Scientist: The target is a DUF465 domain-containing protein from an unclassified Mesorhizobium: MRGRNWIKALRQDEARQVRARIAELEQNLTSASAQNRQRRQEAGHELRNAKFRLERLEECIAAMG

The starting design is a 91-residue minibinder: SRYQRIISRHLIRVTLLMAEFAEADDSPSEIRKIVRELTRMIRELERRLRSVLSDSERAMLDEVKRLAKTDLEAGLFAYDRFLLAVADQLN

Predicted starting complex, target first:
């Protein structure tokens, strides 16, 4: 059966990857190595994008039941 | 923002269309129905986001249109990638 379940699994796997990236970015922002203002701003932007993407993936998963 | 809400709605819808495609069992009538809906979504997005799409994003959308007619599964996944690219650009 290649129905909704494999699409849901795909979105769930994508969400897991995005959660791992968010954790990495949050750790980077709290470390001493994140002292460069430009690098902190770039990481913050990427973190916002990742959080937006995770919220959308979670909404997609929820819509599939 | 308004643009992000449009992107969100389209991401949910394209996910559901992917699921419908997976269940269509190659039925021509179901395939045509999915093509029509994807086409409507593309036109809505072009109309509402025309002023903010980059040249590369416009090219991605042209490819989605072509794929929707020749390889619907690839077209659905291409639209998904397009929506995420626009969201990243606008965030």
């Amino acid at each position: 059966m290649r129905g909704r379940n494999w699409i849901k699994a795909l979105r769930q796997d994508e969400a897991r990857q995005v959660r791992a990236r968010i954790a990495e970015l949050e750790q980077n922002l709290t470390s001493a190595s994140a002292q460069n203002r430009q690098r902190r701003q770039e990481a913050g932007h990427e973190l916002r994008n990742a959080k937006f993407r995770l919220e959308r993936l979670e909404e997609c998963i929820a819509a599939m039941g | 923002s308004r643009y992000q809400r449009i992107i969100s709605r389209h991401l949910i819808r394209v996910t559901l269309l992917m699921a419908e495609f997976a269940e269509a069992d190659d039925s021509p009538s179901e395939i045509r129905k999915i093509v029509r809906e994807l086409t409507r979504m593309i036109r809505e997005l072009e109309r509402r986001l025309r002023s903010v799409l980059s040249d590369s994003e416009r090219a991605m959308l042209d490819e989605v249109k072509r794929l929707a007619k020749t390889d619907l599964e690839a077209g659905l996944f291409a639209y998904d990638r397009f929506l995420l690219a626009v969201a990243d650009q606008l965030n």

Where do they meet?

Colleague: Binder helices 1 and 4 lie against a mostly helical site that mixes the target's Arg4, Arg11, Arg53 and Arg56 with its hydrophobic Trp6, Ile7, Phe52, Cys60 and Met64. All structures and effects on binding here are computational predictions, not measurements.

Scientist: Do the binder substitutions p.Ala22Gln, p.Asp80Trp and p.Asp88Thr together improve binding?

Colleague: No, predicted binding is far worse. Originally, binder Ala22 rests on target Gly3, while Asp80 and Asp88 form salt bridges with target Arg11 and Arg53. The variant cannot be placed reliably. Added bulk or lost charge could be responsible.

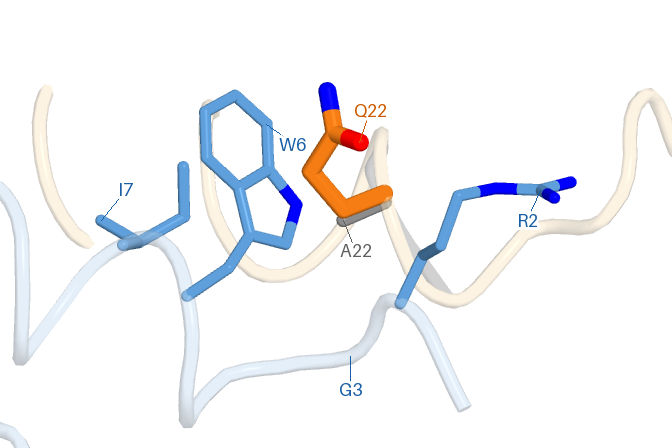
The p.Ala22Gln substitution, overlaid on the earlier pose near target Gly3 and Trp6, with the old side chain gray, the new orange and target residues blue. The close-ups each come from a single predicted structure, whose polar contacts are dashed; the text counts only contacts that most of the models share.

Scientist: Any binding penalty from p.Gln4Trp with p.Thr15Ile?

Colleague: Yes, a large predicted penalty. In helix 1, Gln4 touches target Phe52, and Thr15 hydrogen-bonds to target Arg11 while nestling against Cys60 and Met64. Isoleucine lacks the hydroxyl for that bond, a possible cause, though the variant's contacts are uncertain.

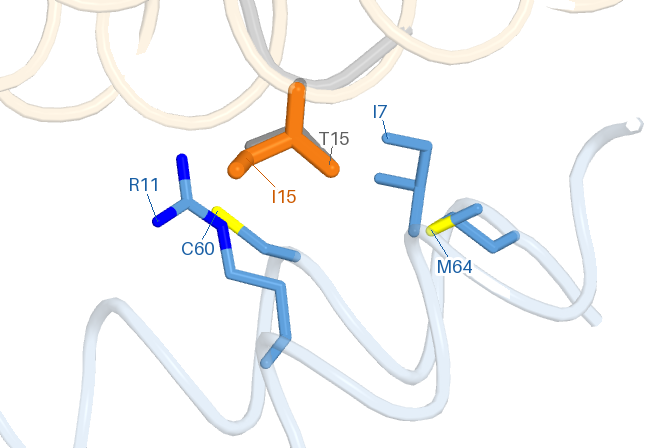
The p.Thr15Ile substitution, overlaid on the earlier pose beside target Arg11, Cys60 and Met64.

Scientist: What do p.Thr15Leu, p.Glu23Arg and p.Asp88Ser do to the strength of the complex?

Colleague: They are predicted to weaken it greatly, leaving no dependable arrangement. Leucine also removes the binder's Thr15 hydroxyl, arginine puts positive charge where Glu23 meets target Arg4, and serine removes an acid facing target Arg53. Their effects cannot be separated.

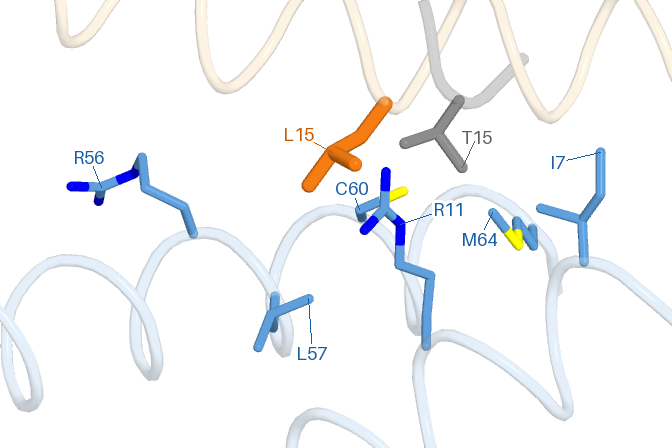
The p.Thr15Leu substitution among target Ile7, Arg11, Cys60 and Met64.

Scientist: Would p.Ala22Ser with p.Glu73Asp bind weaker or stronger than the incumbent, the best design so far?

Colleague: Much weaker, by prediction. Binder Ser22 keeps target Gly3 and adds Arg2, while position 73 trades a faint touch on target Trp6 for one on Met1. Binder Glu23 and Phe77 lose their packing on target Arg4 and Trp6, which may explain the drop. Binder Arg81 gains a salt bridge to target Glu14 but nears the like-charged Arg11.

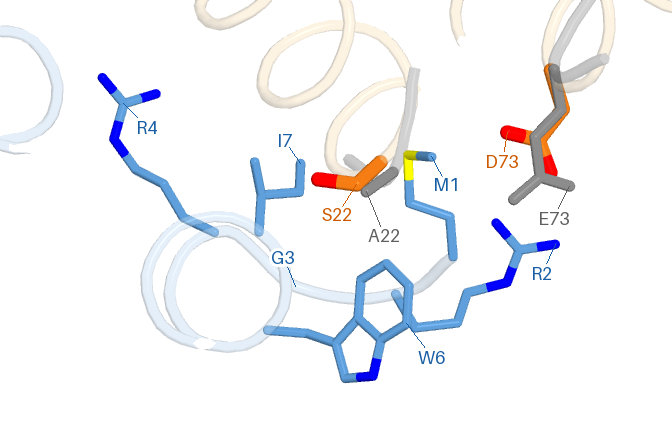
The p.Ala22Ser and p.Glu73Asp substitutions with target Met1, Arg2, Gly3 and Trp6.

Scientist: Does p.Ser8Trp with p.Glu73Met improve binding?

Colleague: No, computed binding is far worse. Binder Trp8 lies against target Phe52 and Arg56, replacing serine's hydrogen bond to Arg56, and Met73 settles on target Trp6. Despite some gains elsewhere, binder Ile12, Phe77 and Ala87 lose target Glu59, Trp6 and Phe52, respectively. The new side chains may be displacing existing packing.

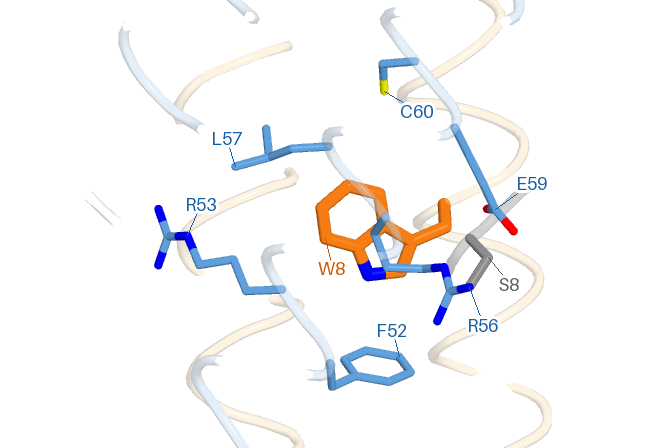
The p.Ser8Trp substitution beside target Phe52, Arg56 and Glu59.

Scientist: Any penalty from p.Lys69Gly?

Colleague: None predicted, and no bonus either, so the incumbent stays. Neither residue at this helix 3 position holds a steady target contact. Elsewhere, binder Asp88 gains a backbone hydrogen bond with target His45, and Asp80 no longer sits close to target Glu14, without evident benefit.

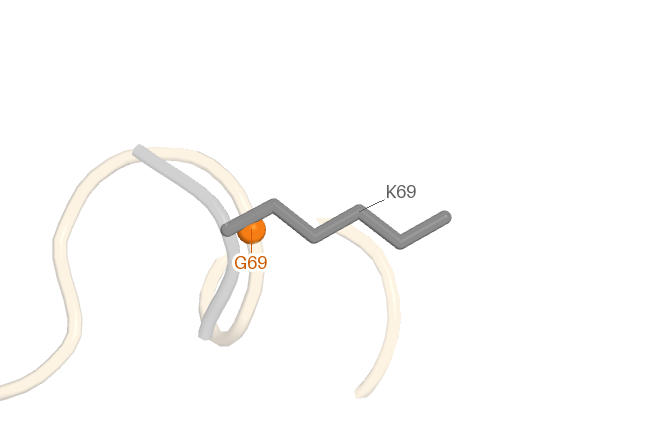
The p.Lys69Gly substitution, with no target residue near enough to draw.

Scientist: What does p.Tyr79Phe do to the strength of the complex?

Colleague: It weakens the modelled complex severely. Binder Tyr79, in helix 4, has no lasting target contact, yet removing its hydroxyl leaves the docking uncertain. The contacts don't explain this.

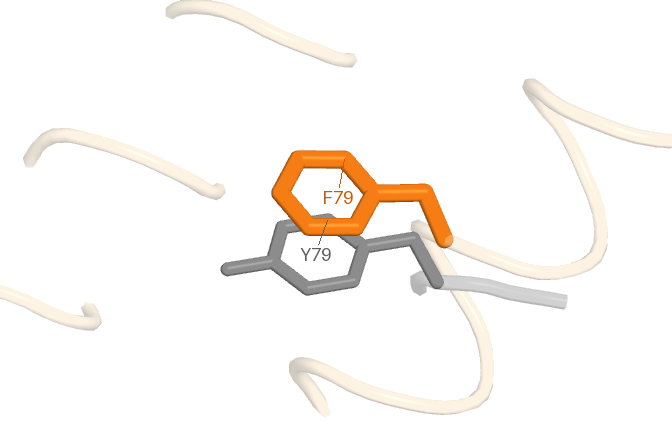
The p.Tyr79Phe substitution, with no target residue within drawing range.

Scientist: Would p.Thr15Ile with p.Ala22Ser bind weaker or stronger?

Colleague: Far weaker is the prediction, with no trustworthy placement. The binder loses the hydroxyl that bonds to target Arg11 and adds one beside target Gly3. Both substitutions appear in earlier losing rounds, but neither is tested alone.

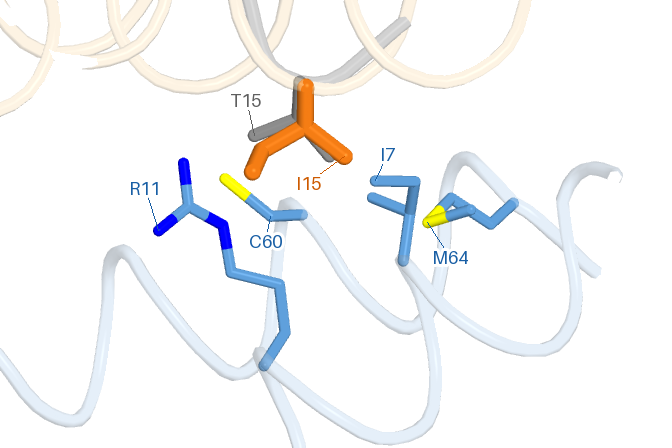
The p.Thr15Ile substitution, superimposed on the earlier pose near target Ile7, Arg11 and Met64.

Scientist: Does p.Gln4Tyr improve binding?

Colleague: No, it makes predicted binding worse. Both glutamine and tyrosine lean on target Phe52. Pairing aromatic rings can be favorable, but here it adds no new partner, and the contacts leave the decline unexplained.

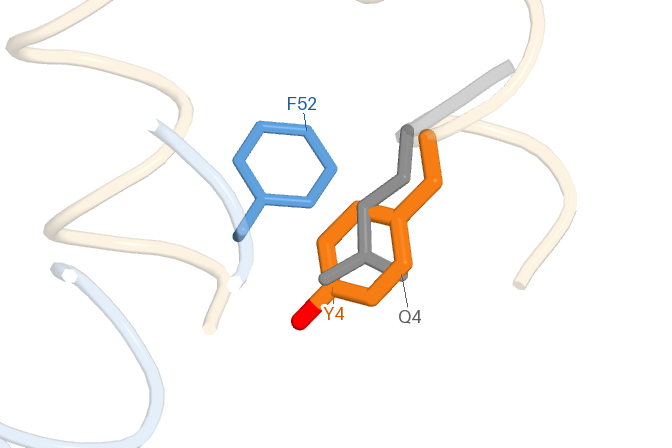
The p.Gln4Tyr substitution next to target Phe52.

Scientist: Any penalty from p.Gln4Asp with p.Glu23Lys?

Colleague: Yes, a heavy one is expected. Binder Asp4 still meets target Phe52, but Lys23 only grazes target Arg4, where glutamate packs. Repulsion between lysine and arginine is plausible, although a charged aspartate against an aromatic ring may cost something too.

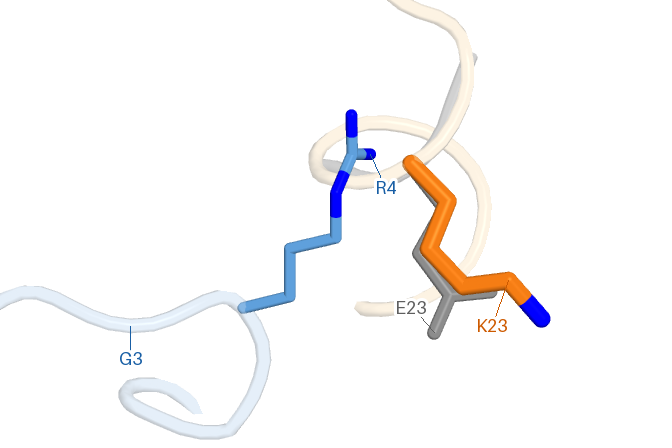
The p.Glu23Lys substitution near target Gly3 and Arg4.

Scientist: What do p.Gln4Phe, p.Leu11Met and p.Leu16His do to the complex?

Colleague: They weaken it sharply in the prediction. The original helix 1 residues touch target Phe52, Arg56 and Ala63, respectively, and the variant has no clear binding mode. Polar histidine may suit Ala63 poorly, but any of the three could be responsible.

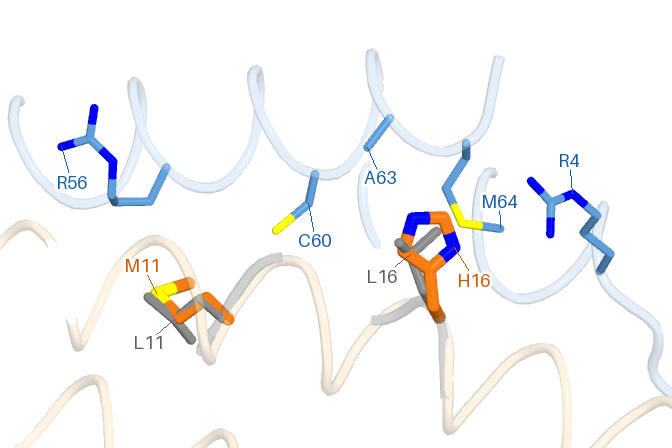
The p.Leu16His and p.Leu11Met substitutions with target Arg56, Cys60 and Ala63.

Scientist: Would p.Ile12Val bind weaker than the incumbent, or stronger?

Colleague: Stronger, the prediction says, so it becomes the incumbent. Valine, one carbon smaller, keeps this helix 1 position against target Glu59 and adds Cys60, though binder Ala87 leaves target Phe52. The shorter hydrophobic side chain may let the helix sit more snugly.

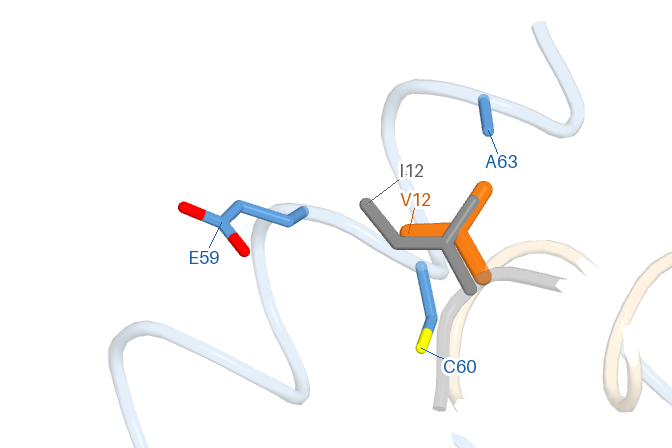
The p.Ile12Val substitution beside target Glu59, Cys60 and Ala63.

Scientist: With Val12 kept, do p.Ser8Leu, p.Glu73Trp and p.Asp88Tyr improve binding?

Colleague: No, modelled binding is far worse. In the incumbent, Ser8 hydrogen-bonds to target Arg56, while Glu73 and Asp88 form salt bridges with target Arg2 and Arg53. Bulkier, uncharged replacements may crowd the site, but their placement is too uncertain to tell.

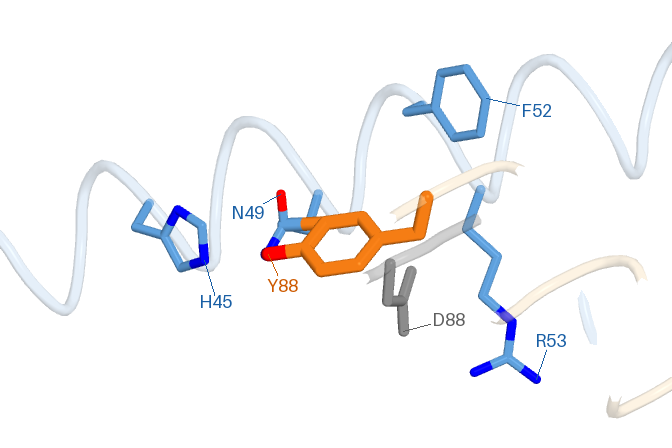
The p.Asp88Tyr substitution among target His45, Asn49, Phe52 and Arg53.

Scientist: Any penalty from p.Leu11Val with p.Asp25Val?

Colleague: None; it's a predicted bonus, and both carry forward. Binder Leu11 presses on target Arg56, whereas Val11 just brushes target Arg11, Arg56 and Cys60. Binder loop position 25 loses a faint contact with target Met1, and Ala19 gains target Ile7. The binder also gives up Ser8's hydrogen bond and Asp88's salt bridge, so neither seems essential. Less bulk at 11 may help, but this round doesn't isolate it.

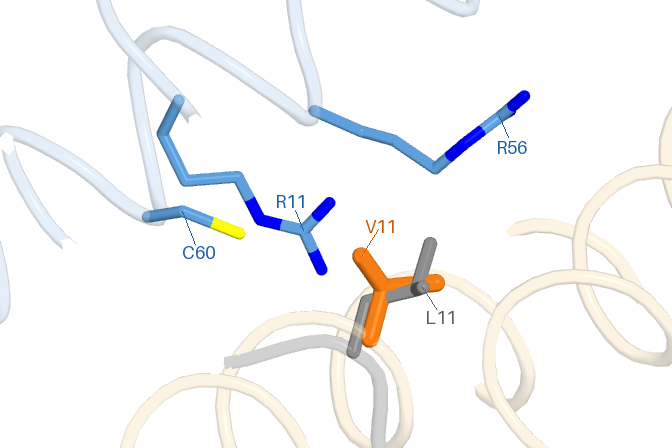
The p.Leu11Val substitution with target Arg11, Arg56 and Cys60.

Scientist: What do p.Val12Pro and p.Glu23Asp do to the strength of the complex?

Colleague: Its computed strength falls steeply, and no convincing pose emerges. Binder Val12 sits against target Glu59 and Cys60, and Glu23 against target Arg4. Aspartate preserves the charge, while proline breaks a helix's backbone hydrogen bonding, making it the likelier cause.

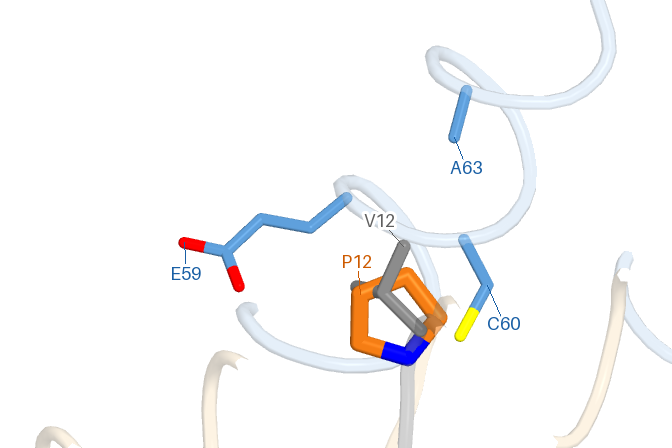
The p.Val12Pro substitution, overlaid on the earlier pose by target Glu59, Cys60 and Ala63.

Scientist: Would p.Asp88Leu with p.Asn91His bind weaker or stronger?

Colleague: Much weaker, as modelled. Binder Leu88 keeps target Asn49 and adds Phe52. At the binder's tail, Asn91 touches target Arg48, Asn49 and Phe52 and hydrogen-bonds to Asn49, but histidine retains only Phe52. Binder Leu16 also leaves target Ala63. These losses may outweigh binder Ser8 regaining its hydrogen bond and Ala87 its packing.

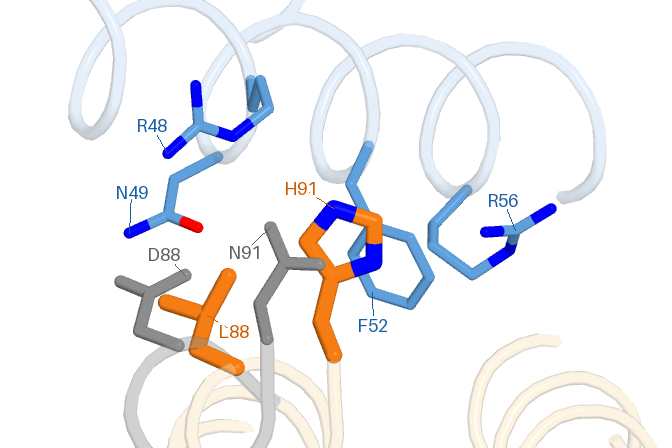
The p.Asn91His and p.Asp88Leu substitutions near target Arg48, Asn49 and Phe52.

Scientist: Do p.Ser8Ala, p.Glu23Asp and p.Val25Gly improve binding?

Colleague: Yes, predicted binding improves, and all three are kept. Binder Ala8 rests on target Arg56 as serine does, and position 25 still has no steady contact. Asp23 keeps the packing on target Arg4, adding a salt bridge and a hydrogen bond to its backbone. The shorter acid plausibly fits better, though the credit may be shared. This also supports blaming proline in the earlier round.

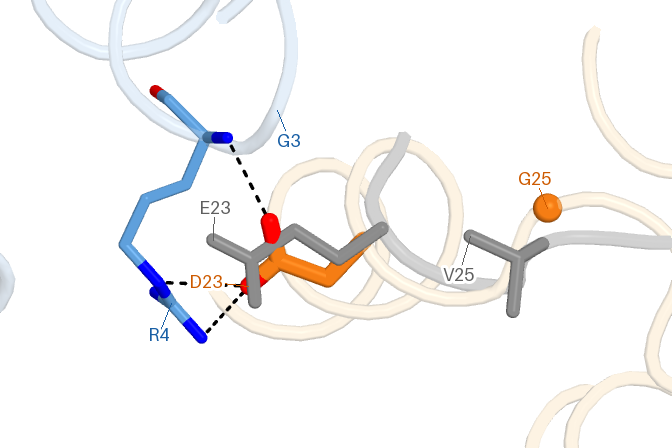
The p.Glu23Asp and p.Val25Gly substitutions with target Gly3 and Arg4.

Scientist: Which design is best overall?

Colleague: This incumbent, predicted to bind far better than the start, with a confidently modelled interface. It carries p.Ser8Ala, p.Leu11Val, p.Ile12Val, p.Glu23Asp and p.Asp25Gly: SRYQRIIARHVVRVTLLMAEFADAGDSPSEIRKIVRELTRMIRELERRLRSVLSDSERAMLDEVKRLAKTDLEAGLFAYDRFLLAVADQLN

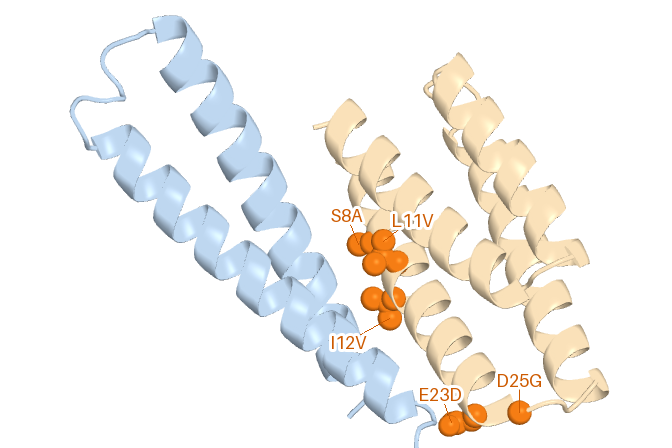
The whole final complex, target pale blue and binder pale orange, with side chains that differ from the start as orange spheres.

Scientist: So what does this target want from a binder?

Colleague: The predictions favor compact side chains on helix 1: Ala8 and Val11 against target Arg56, and Val12 against target Glu59 and Cys60. They also favor a short acid at 23, facing target Arg4. Of these, only Val12 is tested alone.

The favored designs retain Thr15, whose hydroxyl and methyl suit target Arg11, Cys60 and Met64, along with Asp80 paired with target Arg11 and Asn91 bonded to target Asn49. Binder Leu16, Met18, Phe77 and Leu84 supply hydrophobic packing on target Ala63, Ile7, Trp6 and Arg53.

The predictions disfavor tyrosine at binder position 4 and phenylalanine at 79. From combined substitutions, and so less certainly, they also argue against bulk at 8, proline at 12, positive charge at 23, and replacing the binder's Thr15, Ala22 or Asp88.